# Reading changes in a minibinder against HigA

The binder covers a patch of the bacterial antitoxin HigA made from the target's N-terminal loop, several helical stretches and a short connecting loop. This surface mixes hydrophobic side chains with charged and polar ones. The binder has 81 residues in three helices. All structures and binding outcomes here are computed predictions, not laboratory measurements.

Target sequence: MARPAIHPGEILADELNELGISASELARSLHIPTNRITQILKGQRGITADTALRLGRWFGTGAELWLNLQKTYELRLAQELAGEEIKKTIQPRSSINNQPLVQV

Starting binder: SEEDARLVRDGVERVIERAVQIIREAGEVLNDEELVAKARRIAEALLKELQAELGEEIFPDYLFDVALEPTILKVVRIVKE

A model of the two together, with the target as the first chain:
Amino acid sequence: MARPAIHPGEILADELNELGISASELARSLHIPTNRITQILKGQRGITADTALRLGRWFGTGAELWLNLQKTYELRLAQELAGEEIKKTIQPRSSINNQPLVQV
Amino acid sequence: SEEDARLVRDGVERVIERAVQIIREAGEVLNDEELVAKARRIAEALLKELQAELGEEIFPDYLFDVALEPTILKVVRIVKE
Repeated sequence: MARPAIHPGEILADELNELGISASELARSLHIPTNRITQILKGQRGITADTALRLGRWFGTGAELWLNLQKTYELRLAQELAGEEIKKTIQPRSSINNQPLVQV
Repeated sequence: SEEDARLVRDGVERVIERAVQIIREAGEVLNDEELVAKARRIAEALLKELQAELGEEIFPDYLFDVALEPTILKVVRIVKE
């Protein structure tokens, strides 16, 4: 069984803990409602491009780092939920067998 | 496995420590964009070395992808402390 997807909120929570700042302090610095930050920290909200721009500016990391965290989470979650079915039912273009299908 | 997860976690911690050391020993004055770019290059290289050390059964590509951005974030934070 594949490992669980890691929500970007877990990473953000770790960083806030290391810096000793609260969700409300961050939200004020980003000029967004506190509940947007707390929902991200709880794993109930993803990081949008707008939020990534704000985080990237404040942390000095650029937005791409935060969007990559979100992308990785989404891909991993989709892999866990549907990855076996996708692999089983969808063939890569170059591997499709040209044998005729026969109905019995 | 739990042992494999522990090896990856411990290895990533060593990568972070080594990346911070490399950046600090270079003694460069970097703005935020330059620091992030350098941290990314170093973290990518060191995580590739860790993957070669542990092997793809223990440290597969998807774990590499999961670890990369958090590693960069931690390196940048620690360097700025």

Each candidate changes the binder and is compared with the best design so far, initially the starting sequence.

## 1. Position 81

The binder's terminal glutamate has no lasting contact with HigA. Does E to Q at position 81 give the target a stronger partner?

Yes, a stronger one is predicted, and the change is carried forward. Q81 also stays clear of the target, so contacts do not explain the gain. Removing a negative charge may suit a site that includes acidic residues.

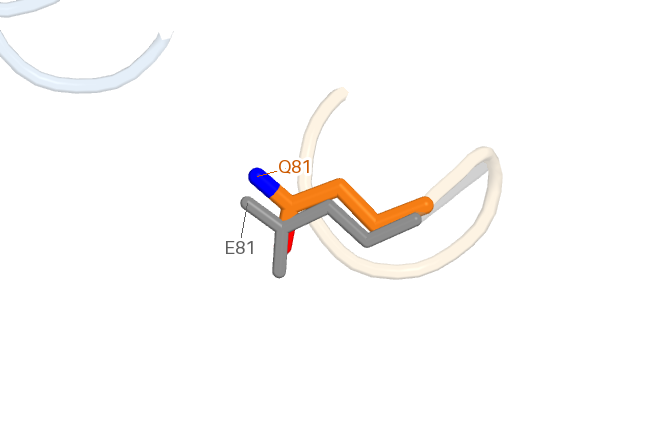
E to Q at position 81, with no target residue near enough to draw; close-ups show old side chains gray, new ones orange and target residues blue. Each close-up shows one of several predicted models, with close polar atoms joined by dashes; only those that persist from model to model count as bonds in the text.

## 2. Positions 40 and 74

Binder R40 grazes target N68, and binder K74 grazes target E15. Do R to Y at position 40 and K to Y at position 74 reduce affinity?

Yes, predicted affinity falls sharply, and both are dropped. Y40 holds no contact, while Y74 hydrogen-bonds to target D14 and rests against E15, which binder L73 no longer touches. Losing positive charge near these acidic residues may be costly, but neither change is tested alone.

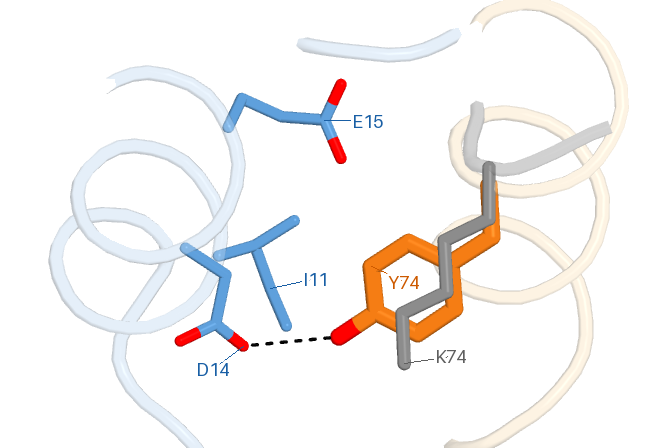
K to Y at position 74, with target I11, D14 and E15.

## 3. Position 77

Binder R77 lies against target E15, E18 and L19, forming salt bridges with the glutamates. Does R to P at position 77 help, hurt or make no difference?

It hurts predicted binding badly and is discarded. P77 keeps none of those contacts. Proline cannot pair with the acids, and it lacks the backbone NH that a helix uses, so it probably disturbs the third helix too.

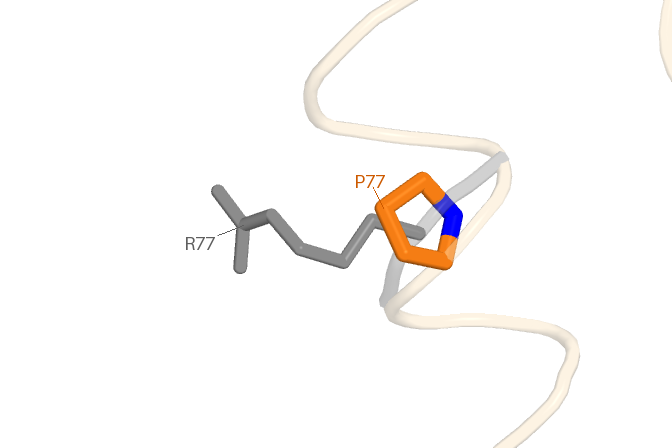
R to P at position 77, with the old binder laid onto the new pose and no target residue near enough to draw.

## 4. Position 70

Binder P70 sits against target I11 and L69. Does P to Y at position 70 make a stronger partner?

Yes, a far stronger one in the prediction, and this becomes the best design so far. Y70 touches I11, though not L69. Binder Y62 now reaches target A5 and I6, hydrogen-bonding to the I6 backbone. The ring plausibly suits hydrophobic I11, and removing a proline may let the helix settle better.

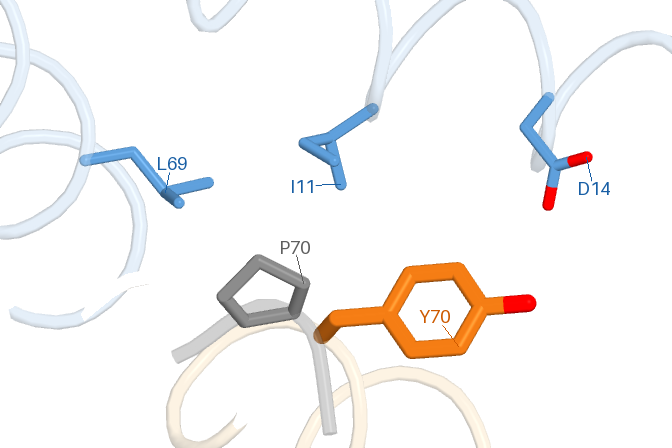
P to Y at position 70, with target I11, D14 and L69.

## 5. Position 8

Binder V8, in the first helix, makes no persistent target contact. Does V to I at position 8 lower affinity?

No, predicted affinity seems steady, and valine stays. The isoleucine is also off the interface. Binder Y62 trades its contacts with target A5 and I6 for hydrogen bonds to R76 and the R3 backbone, apparently at little cost.

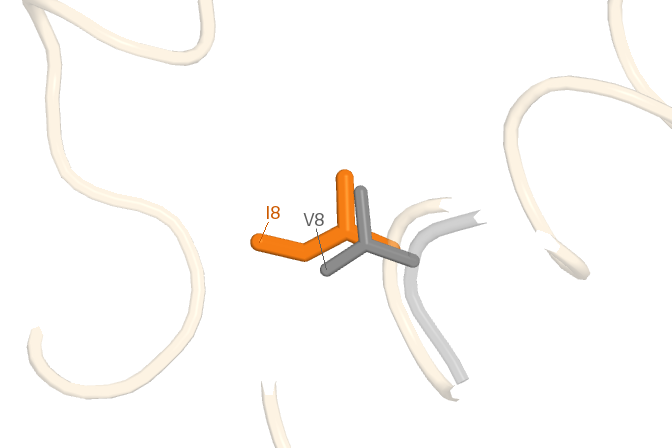
V to I at position 8, with no target residue near enough to draw.

## 6. Position 76

Binder V76 only brushes target F59, G60 and T61. How would you rate V to Y at position 76: helpful, harmful or neutral?

Harmful to predicted binding, so it is set aside. Y76 lies against target G60 and T61 and hydrogen-bonds to the G60 backbone. These added contacts do not explain the decline, though the ring may be too bulky beside this loop.

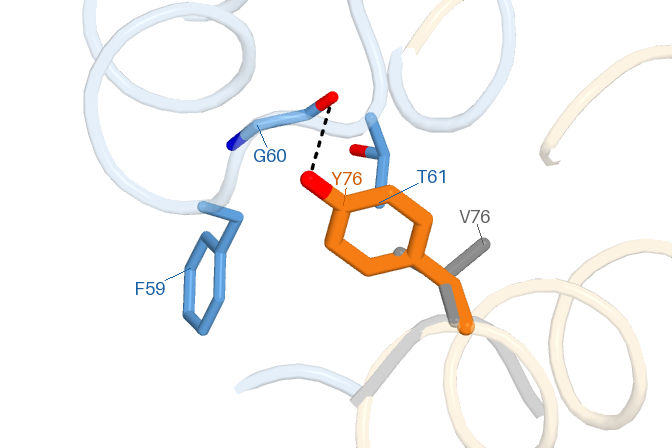
V to Y at position 76, with target F59, G60 and T61.

## 7. Positions 13 and 37

Neither binder E13 nor A37 engages HigA. Do E to A at position 13 and A to R at position 37 yield a stronger partner?

No, the predicted partner is equivalent, and neither is kept. Both new residues stay off the target. Making the binder more positive is evidently not enough in itself.

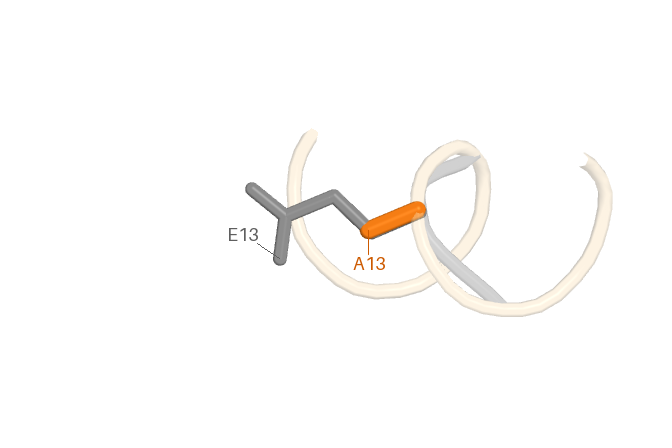
E to A at position 13, with no target residue near enough to draw.

## 8. Positions 4 and 63

Binder D4 skims target R3, while binder L63 rests against it. Do D to E at position 4 and L to I at position 63 weaken binding?

No, computed affinity holds about level, and the pair is not adopted. The new glutamate has no regular contact, and I63 still meets R3. Either hydrophobic side chain can probably lie along the arginine's aliphatic stem.

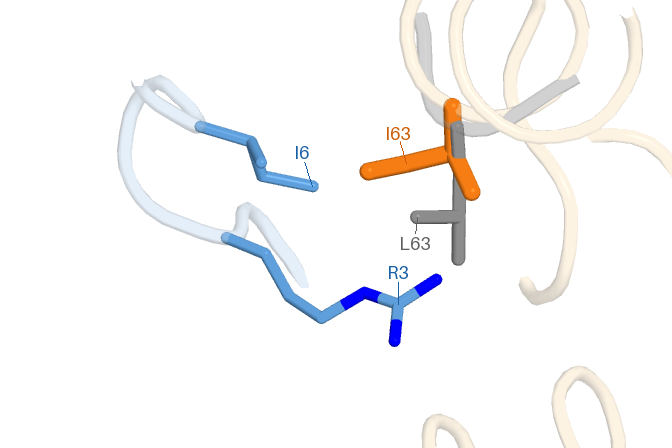
L to I at position 63, with target R3 and I6.

## 9. Positions 5 and 36

Binder A5 lightly touches target R3, and binder V36 leans on target T61. Are A to E at position 5 and V to T at position 36 helpful, harmful or neutral?

Neutral in the prediction, so the best design so far stands. E5 only grazes R3. T36, shaped much like valine, retains T61 and hydrogen-bonds to the target's G60 backbone, a bond that may merely replace one with water.

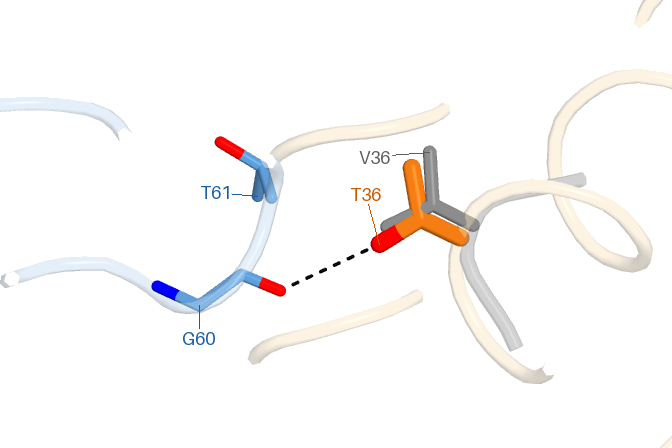
V to T at position 36, with target G60 and T61.

## 10. Position 73

Binder L73 nestles against target E15 and W66. Does L to I at position 73 give HigA a stronger partner?

No, a weaker one is predicted, and leucine stays. I73 keeps both contacts and adds target L65, so lost contacts are not the explanation. Isoleucine branches nearer the backbone, which may suit this pocket or the helix less well.

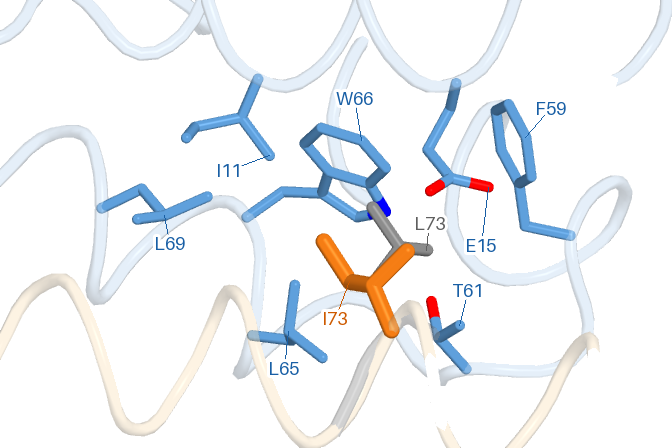
L to I at position 73, with target I11, E15, F59, T61, L65, W66 and L69.

## 11. Position 69

Binder E69 stretches along target L65, N68 and L69 and hydrogen-bonds to N68. Does E to D at position 69 reduce affinity?

Yes, modelled affinity drops steeply, and the change is rejected. D69 still touches both leucines but loses N68 altogether. The charge is unchanged, so reach probably matters: the shorter chain misses the hydrogen bond and holds its carboxylate near hydrophobic surface.

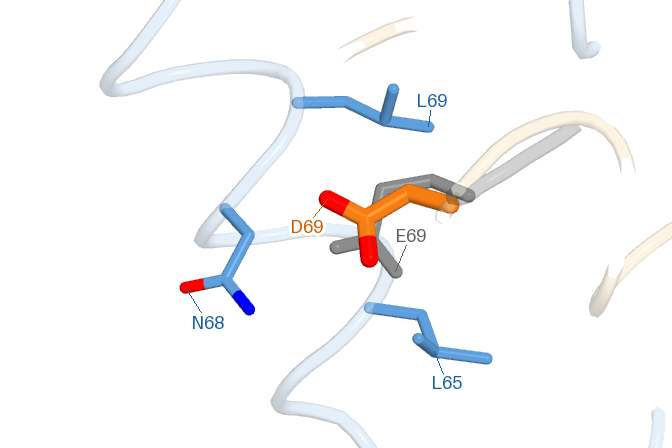
E to D at position 69, with target L65, N68 and L69.

## 12. Positions 40 and 72

Binder R40 brushes target L65 and N68, and binder I72 sits against L65. Do R to M at position 40 and I to L at position 72 help, hurt or neither?

They hurt predicted binding, and neither is retained. M40 leaves the target, while L72 still meets L65. Both candidates that replace R40 fare worse, hinting that it matters, but each carries a second change that could be responsible.

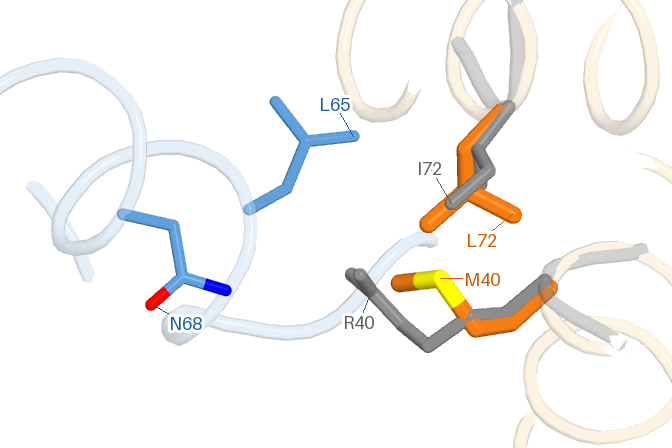
I to L at position 72 and R to M at position 40, with target L65 and N68.

## 13. Positions 5 and 65

Binder A5 grazes target R3, and binder D65 grazes target T72. Do A to E at position 5 and D to N at position 65 produce a stronger partner?

Yes, a stronger one is predicted, and both are carried forward. E5 forms a salt bridge with R3, while N65 remains at the fringe of T72. The bridge or the loss of a charge at position 65 could help. Credit cannot be assigned, especially as E5 gave no gain alongside T36.

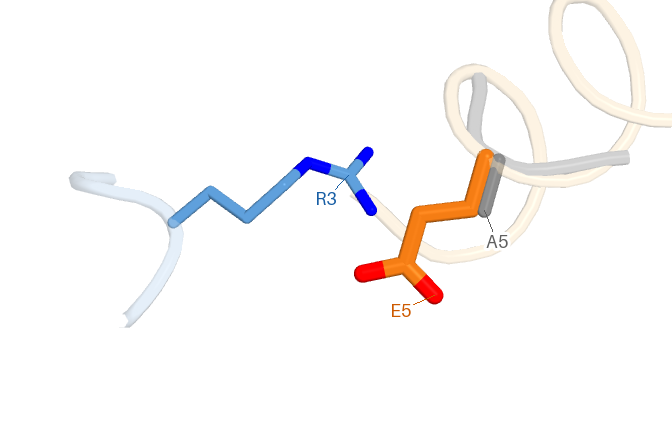
A to E at position 5, with target R3.

## 14. Positions 69 and 77

Binder E69 contacts target L65, N68 and L69, hydrogen-bonding to N68. Binder R77 contacts target L19 and forms salt bridges with E15 and E18. Do E to I at position 69 and R to K at position 77 lower affinity?

Yes, predicted affinity falls a long way, and both are discarded. I69 keeps the same neighbors without the hydrogen bond. K77 keeps the salt bridges but loses arginine's close packing, including L19. The missing bond to N68 echoes the aspartate result, although either change could be to blame.

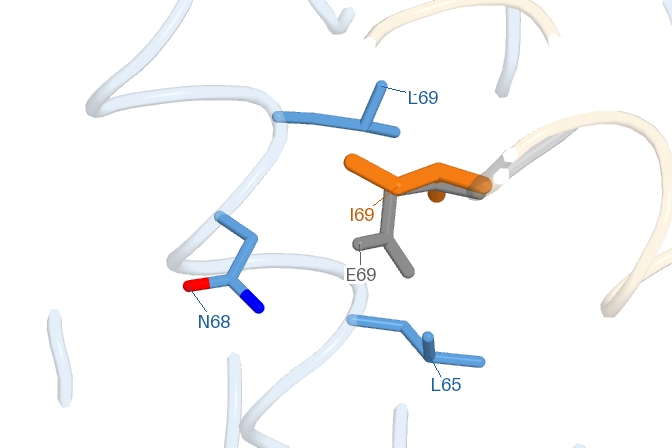
E to I at position 69, with target L65, N68 and L69.

## 15. Positions 1 and 62

Binder S1 skims target M1. Binder Y62 touches target I6, T72 and R76 and hydrogen-bonds to the I6 backbone. How do S to A at position 1 and Y to F at position 62 rate: helpful, harmful or neutral?

Neutral for predicted binding, and neither is taken up. A1 holds no contact, and F62 lies against target R3 and R76. The tyrosine's hydrogen bond seems dispensable, perhaps because a plain ring fits well beside these arginines.

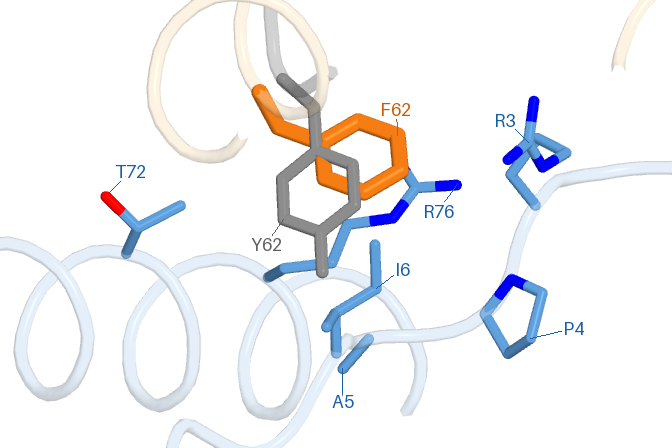
Y to F at position 62, with target R3, P4, A5, I6, T72 and R76.

## 16. Position 66

Binder V66 rests on target I6. Does V to T at position 66 make a stronger partner?

No, the prediction is for a weaker one, so valine remains. T66 still touches I6, but binder Y62 loses that residue and the bridge from binder E5 to target R3 disappears. A hydroxyl in place of a methyl group probably suits this hydrophobic spot poorly.

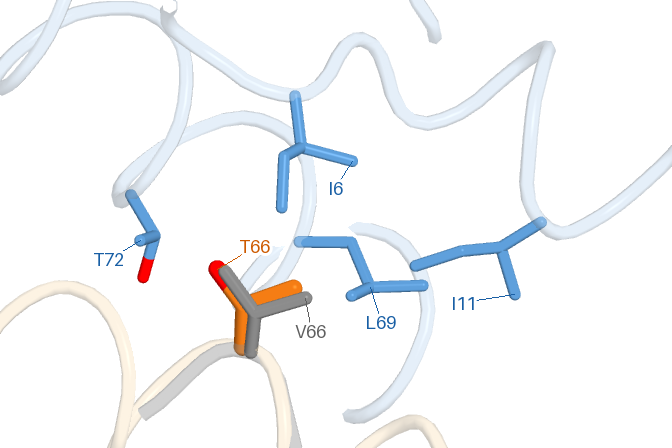
V to T at position 66, with target I6, I11, L69 and T72.

## 17. Position 63

Binder L63 lies against target R3. Does L to I at position 63, on its own, reduce affinity?

No, predicted affinity seems steady, and leucine is kept. I63 preserves the R3 contact. Binder E5 loses its salt bridge without evident cost, suggesting that the bridge is not essential.

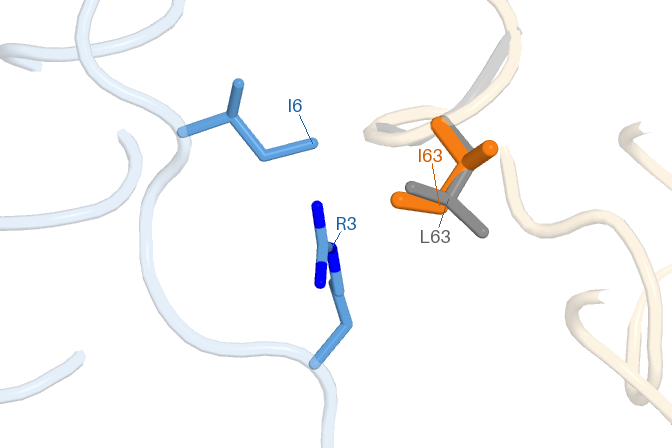
L to I at position 63, with target R3 and I6.

## What HigA wants from a binder

The best design overall is candidate 13, carrying E to Q at position 81, P to Y at position 70, A to E at position 5 and D to N at position 65. It is predicted to bind far better than the start, with a confidently modelled interface.

Final binder: SEEDERLVRDGVERVIERAVQIIREAGEVLNDEELVAKARRIAEALLKELQAELGEEIFPDYLFNVALEYTILKVVRIVKQ

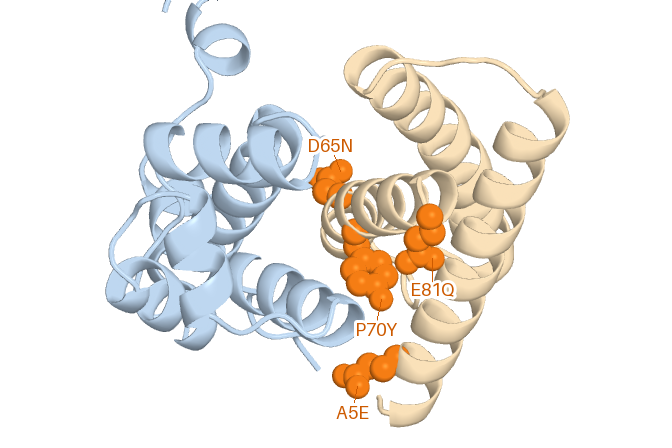
The final complex, with the target pale blue, the binder pale orange and side chains that differ from the start as orange spheres.

The binder's third helix carries most of the interface. The predictions favor tyrosine over proline at position 70, against target I11, and hydrophobic V66, I72 and L73 against target I6, L65 and W66 respectively. They favor glutamate at position 69, long enough to hydrogen-bond to target N68, and positive R77 and K74 facing the target's acidic D14, E15 and E18.

The edges appear more tolerant, accepting either tyrosine or phenylalanine at position 62, leucine or isoleucine at 63, and valine or threonine at 36. Glutamine is favored at 81, and E5 with N65 as a pair.

The predictions argue against proline at 70 or 77, a shorter acid at 69, threonine at 66, isoleucine at 73 and tyrosine at 76, and they suggest caution in replacing R40. An extra contact or hydrogen bond does not by itself promise better predicted binding.